Designing a helical minibinder against the conjugal transfer protein TrbA

The site on TrbA posed a problem of mixed chemistry. Its helices and loops placed aliphatic and aromatic side chains, which are favorable to bury, among charged and polar groups, which are costly to strip of water without supplying a partner. A binder had to accommodate both. All structures and outcomes described here were computed, and no effect on binding was measured in an experiment.

The target, from Pasteurellaceae and possibly one domain of the protein, had the sequence: MPYQELIACNVYAIMQSKNISQNALASKMGVSKSTLSLFMNCKTSPRLEFLSKLAFALDTPLSNLFLPQNLDKQAKYYYINLLANKDTTPETNKTTVIIDLTPEQIRKLQTII

The starting design, a 92-residue minibinder, had the sequence: SLLKYLKFRRFIKPWRKAVKKQNKQDKRVFKVLRKEIKEYKKKGDKERLEFYEEIYKDYKEDVKKRNKRLKRTEKGLEAELKKILISIIASA

Modelled complex:
């Protein structure tokens, strides 16, 4: 099982359960937003010190980052997207804006643009 | 007005591009899922196989639902664009 993707997925799941934003987590760890983002996208090889700071900031035992958790659908999708993007650049991993518009929203576009 | 038509049309292009990027991502996800399912079937690892098969089932259903919604959005955008064009023609 891919360890780095599992760790990132576990971190994602803990952040969701505790309602901690990525920005808040980076601030609490004393790292840049981009540093944490690179880790969350599995673009870095984190040292044990980084993982210890991460676990501490999440108020969870370090071991919880390495163990399979009871993952909900959203966390499982996060995991499988990491695997699917393993060979892509960070630019191709950008969050896609949801542009699911209702008919009413489409009609209102004319007043905005 | 023609300006309104052109501005609305310029919104649709980046929207279509975003949809295309999502479809490409979905293809990569399905490729990985099929690979992992095939691999754990070979190994006889029932727990891992069930894990990936459950993701595959859920993701396939969610992609189907999303693509249905996006198709409705596309038709709506095209319908509004058509209304603007007809309005311009009718005022000429």
């Amino acid at each position: 099982m891919p360890y780095q993707e599992l760790i990132a997925c576990n971190v994602y799941a803990i952040m969701q359960s505790k309602n901690i934003s990525q920005n808040a987590l980076a601030s609490k760890m004393g790292v840049s937003k981009s540093t944490l983002s690179l880790f969350m996208n599995c673009k870095t090889s984190p040292r044990l010190e980084f993982l210890s700071k991460l676990a501490f900031a999440l108020d969870t035992p370090l071991s919880n980052l390495f163990l399979p958790q009871n993952l909900d659908k959203q966390a499982k999708y996060y995991y499988i997207n990491l695997l699917a993007n393993k060979d892509t650049t960070p630019e191709t991993n950008k969050t896609t804006v949801i542009i699911d518009l209702t008919p009413e929203q489409i009609r209102k576009l004319q007043t905005i643009i | 007005s023609l300006l309104k038509y052109l501005k609305f049309r310029r919104f649709i292009k980046p929207w279509r591009k975003a949809v295309k990027k999502q479809n490409k991502q979905d293809k990569r996800v399905f490729k990985v899922l099929r690979k992992e399912i095939k691999e754990y079937k070979k190994k006889g690892d029932k727990e891992r196989l069930e894990f990936y098969e459950e993701i595959y089932k859920d993701y396939k259903e969610d992609v189907k639902k999303r693509n249905k919604r996006l198709k409705r959005t596309e038709k709506g955008l095209e319908a509004e664009l058509k209304k603007i064009l007809i309005s311009i023609i009718a005022s000429a």

The binder met the target with two helices. Each trial applied mutations to the best design so far, the incumbent, and was judged against it. Target residues are identified as such, and all others belong to the binder.

The first trial was F51V/R69N/L77W. In the second helix, F51 had rested on target K76 and Y79, R69 had formed a salt bridge with target D100, and L77 had touched target I106. The variant scored below the incumbent. W77 reached target L101 and L109 as well as I106, but V51 had no stable partner and N69 traded the salt bridge for a hydrogen bond. These losses may have outweighed the broader tryptophan contact.

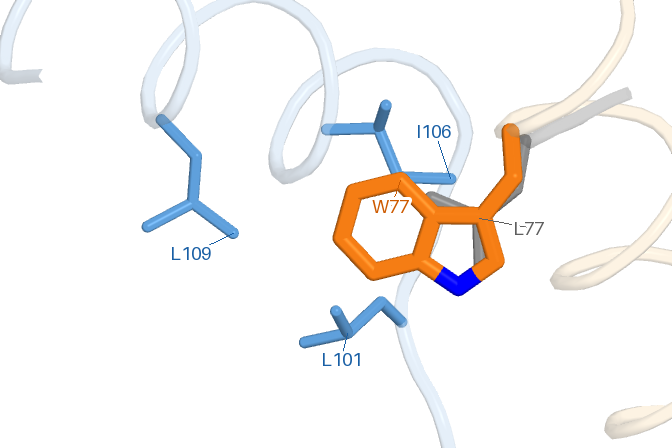
L77W is shown with target L101, I106 and L109, with the old side chain gray, the new one orange and target residues blue. Throughout, dashed lines are the polar contacts of just the one model drawn; only those that persist from model to model count as bonds in the text.

Y52I replaced a tyrosine that hydrogen-bonded to target Y79 and lay against both it and target I80. The calculation strongly disfavored it. Isoleucine still touched target Y79 but lost the other interactions, and Q25 and R28 lost their hydrogen bonds to the target. The position probably needed tyrosine's reach, its hydroxyl or both.

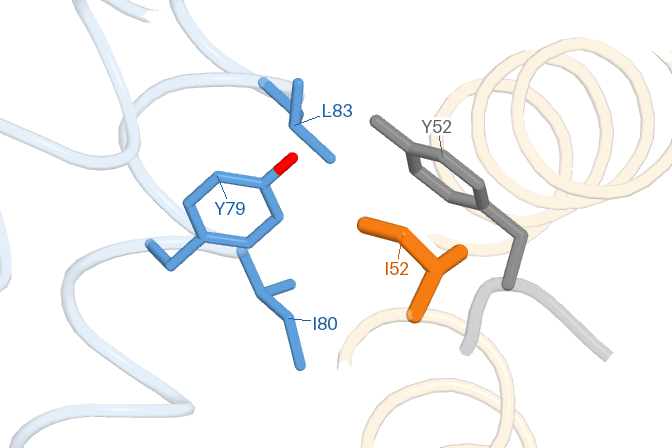
Y52I is shown with target Y79, I80 and L83.

K4D/K7R/R28Q altered the first helix, where K4 had touched target Q110, K7 had touched target I113, and R28 had hydrogen-bonded to target N85 beside T88. The combination was predicted to be very harmful. No reliable binding arrangement emerged, so contacts could not explain the result.

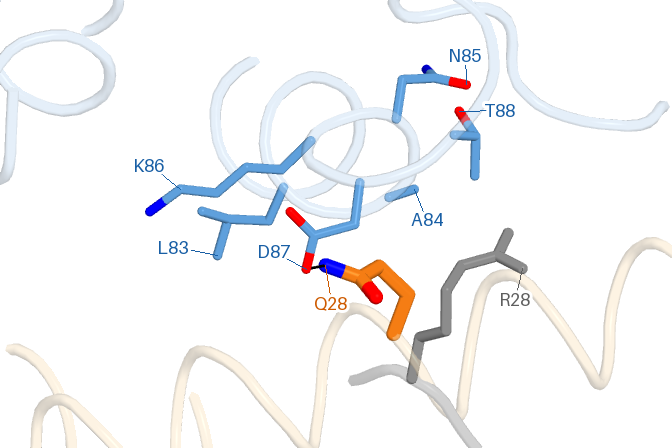
R28Q is shown with target residues L83 through T88.

Next came K4I/D58M/E80N. Besides the contact of K4 with target Q110, this affected D58, which lay against target K73 and Y77, and E80, which touched target I106 and R107 and hydrogen-bonded to Q110. The variant scored above the starting design and became the incumbent. The binder shifted, leaving I4 without a lasting contact and N80 only grazing target R107, while M58 lay across target K73, K76 and Y77. Methionine plausibly suited the ring and the hydrocarbon stems of the lysines, although this trial could not apportion credit.

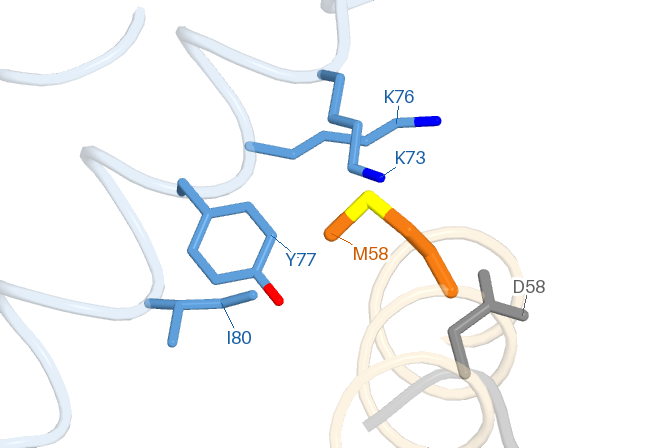
D58M is shown with target K73, K76, Y77 and I80.

In W15A/I55T/N80E, the outgoing W15 had touched target I98, I55 had covered target K76, Y79 and I80, and N80 had grazed target R107. The result fell far below the incumbent. The binder moved, A15 and E80 held no consistent contacts, and T55 kept only target I80. Shrinking two hydrophobic side chains was a likely cost.

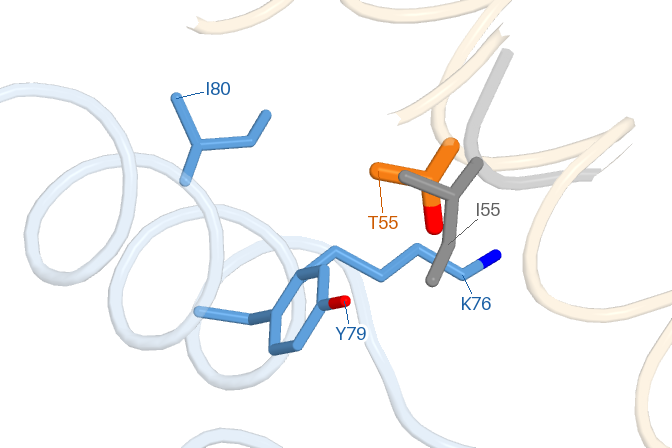
I55T is shown with target K76, Y79 and I80.

W15E/K21H/M58F changed the same tryptophan, a lysine that brushed target E91 and T95, and the methionine on target K73, K76 and Y77. It was heavily disfavored by the calculation. The complex could not be modelled with confidence, leaving the cause unresolved.

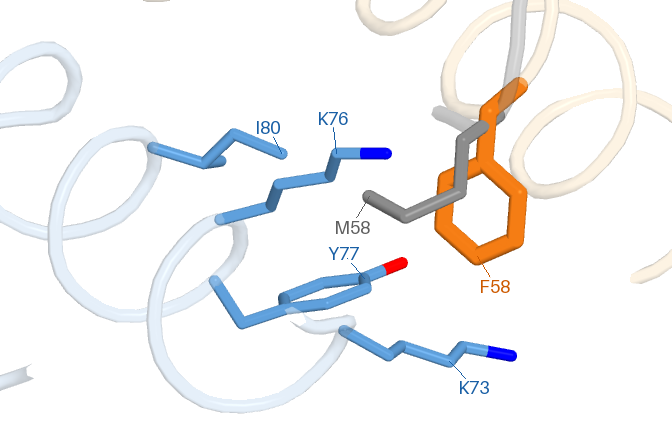
M58F, overlaid on the earlier design's pose, is shown with target K73, K76, Y77 and I80.

F8P/Q22N/N80L replaced residues that touched target Q110, I99 and, faintly, R107, respectively. The set was predicted to be harmful. In a shifted arrangement L80 met target L109, but P8 and N22 had no regular partners. Proline lacks a backbone amide hydrogen and may also have disturbed the first helix.

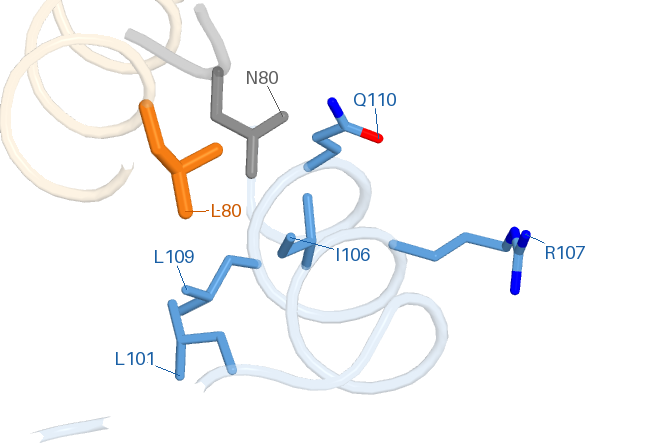
N80L is shown with target L101, I106, R107, L109 and Q110.

R28L/F51L/E54R followed. In the incumbent, R28 hydrogen-bonded to the backbone of target A84, F51 sat among target L6, P68, L71 and Y79, and E54 formed a salt bridge with target K76. The variant scored far lower and yielded no dependable model of the complex. Placing arginine opposite lysine could have been repulsive, but that remained conjecture.

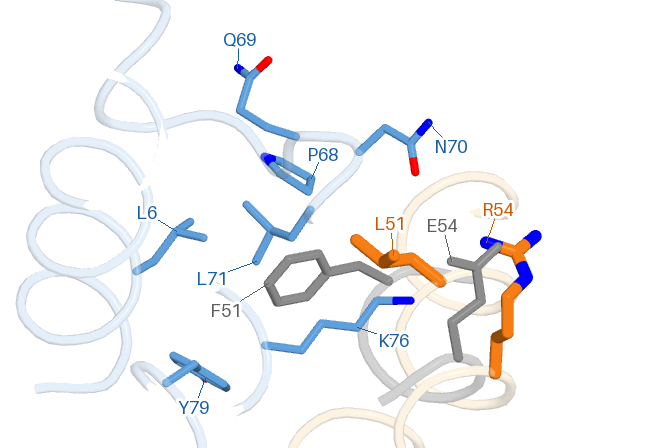
F51L and E54R, overlaid on the earlier design's pose, are shown with target L6, P68, L71, K76 and Y79.

M58E changed only the methionine spanning target K73, K76 and Y77. The calculation disfavored it. Glutamate retained just a backbone hydrogen bond to target Y77 and formed no salt bridge with either lysine. Nonpolar contact apparently mattered more here than complementary charge.

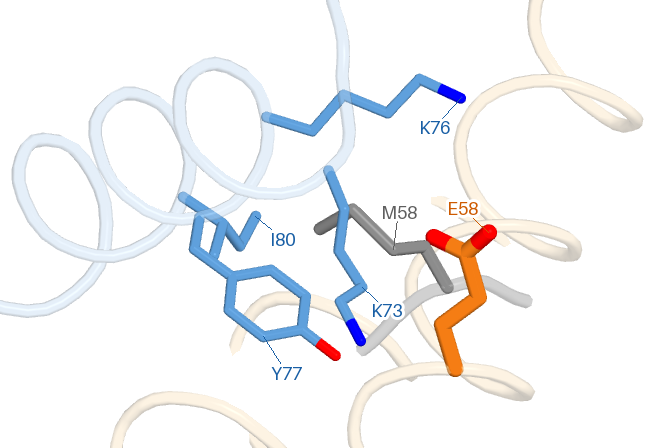
M58E is shown with target K73, K76, Y77 and I80.

F11A removed a first-helix ring that rested on target L101. The mutation was predicted to be helpful and was carried forward in the new incumbent. A11 touched target Q110, while F8 gained target R107, W15 gained target I106 and R69 gained target D100. The smaller residue may have let its neighbors settle more closely against the target.

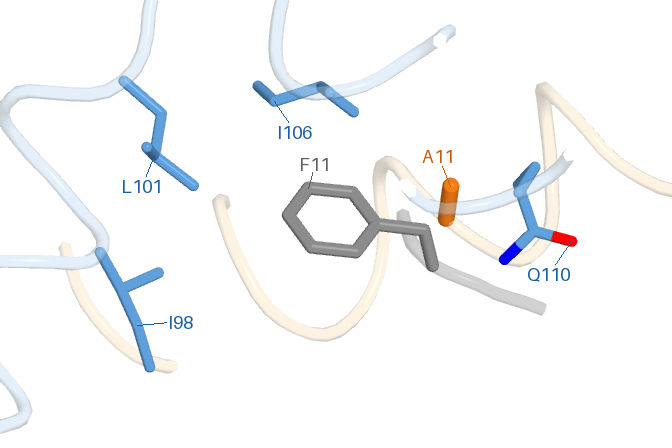
F11A is shown with target I98, L101, I106 and Q110.

A11E then put a carboxylate in place of the methyl group beside target Q110. This scored below the incumbent. E11 lay against target L109 and I112, poor partners for a charge, and W15 lost target I98 and I99. Added bulk probably undid the closer fit.

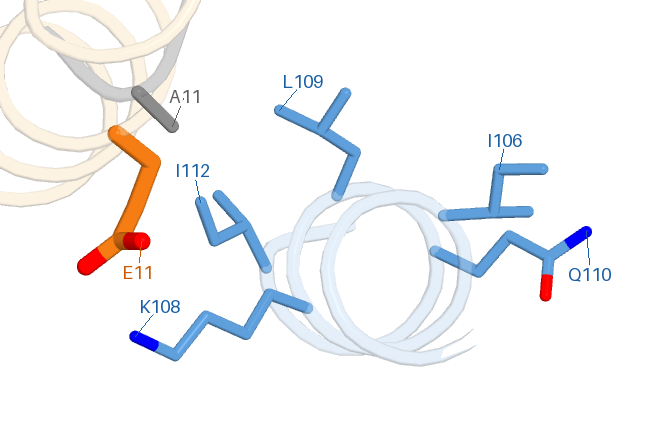
A11E is shown with target I106, K108, L109, Q110 and I112.

F51L, now alone, replaced the ring among target L6, P68, L71 and Y79. The predicted harm was large. Leucine kept target P68 and L71 but lost L6 and Y79, and first-helix contacts rearranged. Hydrophobicity alone seemed insufficient without the breadth of the ring.

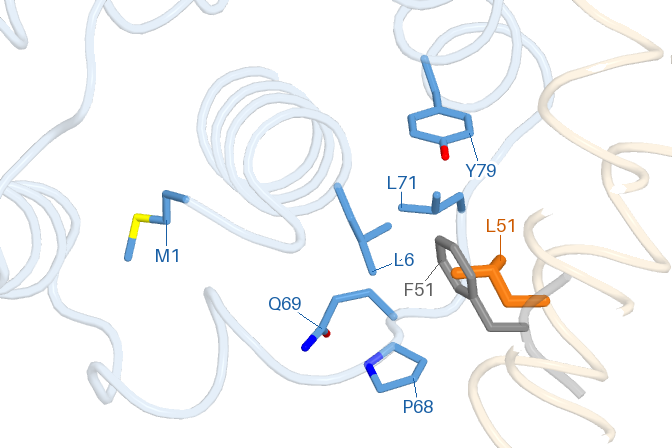
F51L is shown with target M1, L6, P68, Q69, L71 and Y79.

R48D reversed the charge of a residue lying along target M1 and P68. The calculation weighed strongly against it. Aspartate reached only target M1, and V19, Q22 and R69 lost contacts elsewhere. Arginine's length may have helped seat the binder, though length and charge were not separated.

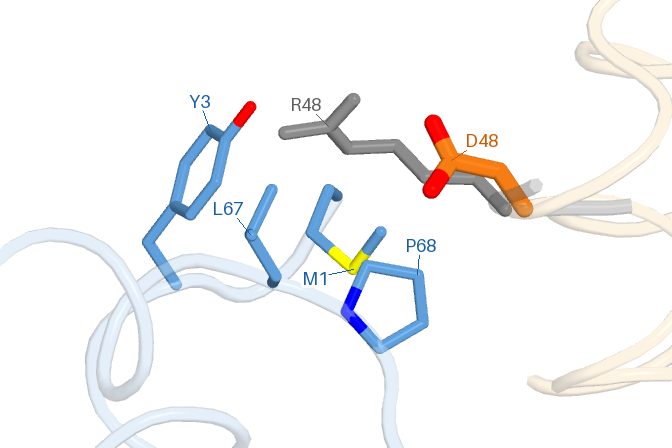
R48D is shown with target M1, Y3, L67 and P68.

W15A, taken singly, removed the indole covering target I98, I99 and I106. It was predicted to be harmful. Alanine merely skimmed target L101, suggesting that this aliphatic patch needed a large nonpolar partner.

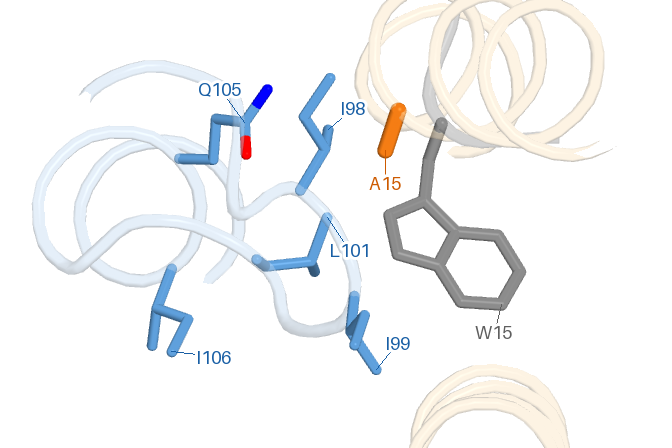
W15A is shown with target I98, I99, L101, Q105 and I106.

M58Y offered an aromatic ring to target K73, K76 and Y77 in place of methionine. It scored far below the incumbent, with no trustworthy placement of the binder. Contacts therefore gave no explanation, but the similar result for the variant containing M58F hinted that a rigid ring fitted poorly.

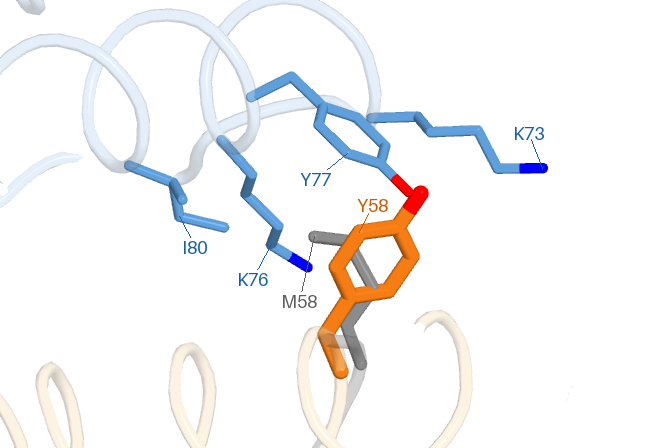
M58Y is shown with target K73, K76, Y77 and I80.

A11N/E36M/I55W altered the alanine at target Q110, the isoleucine on target K76, Y79 and I80, and a glutamate that hydrogen-bonded to the backbone of target M1 and touched P2. The combination was strongly disfavored. N11 hydrogen-bonded to the backbone of target I106 and L109, W55 kept the isoleucine's partners, and M36 made no persistent contact. Crowding or the loss at position 36 could have been responsible.

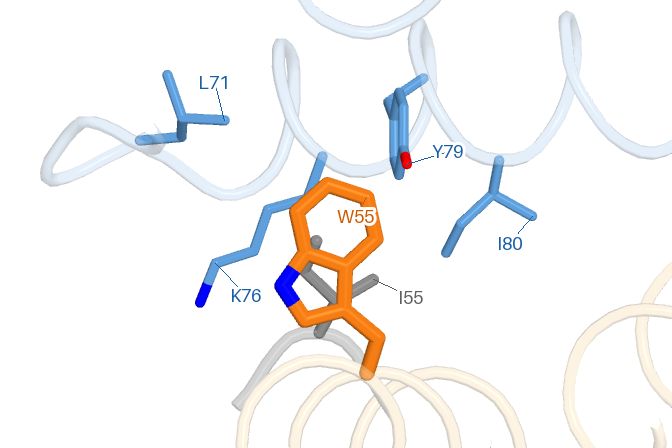
I55W is shown with target L71, K76, Y79 and I80.

E36D shortened that glutamate at target M1 and P2 by one methylene group. Its score lay far beneath the incumbent's. D36 no longer engaged the target steadily, and A11, W15 and V19 also lost contacts. Since aspartate kept the charge and methionine had offered length without a carboxylate, the position appeared to need both.

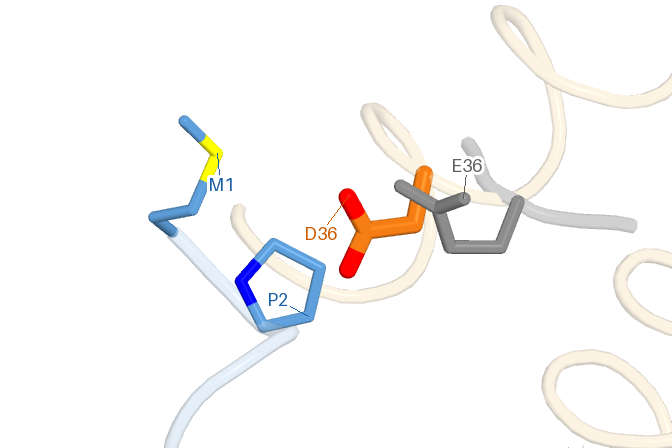
E36D is shown with target M1 and P2.

The best design overall carried K4I/F11A/D58M/E80N. It scored far above the start, and its interface was predicted with confidence.

Its sequence was: SLLIYLKFRRAIKPWRKAVKKQNKQDKRVFKVLRKEIKEYKKKGDKERLEFYEEIYKMYKEDVKKRNKRLKRTEKGLEANLKKILISIIASA

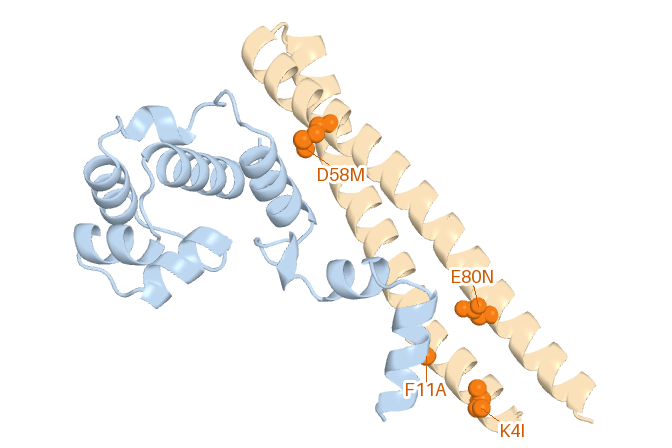
The final complex is shown with the target pale blue, the binder pale orange and the side chains differing from the start as orange spheres.

Taken together, the predictions favored a binder that matched the target's nonpolar surfaces in size and shape. On the second helix, this meant aromatic F51 among target L6, P68, L71 and Y79, a hydrogen-bonding Y52 at target Y79, and flexible M58 across target K73, K76 and Y77. On the first, it meant large W15 over target I98, I99 and I106, with a small residue at position 11. Long side chains were preferred at the target's N-terminus, where E36 reached the backbone and R48 lay alongside. The best model also retained hydrophobic I55, the backbone bond from R28 to target A84, and salt bridges from E54, D62 and R69 to target K76, K73 and D100, although none was tested alone. The calculations argued against shortening positions 15, 36, 48, 51 or 52, enlarging position 11, and placing an acid or an aromatic ring at position 58.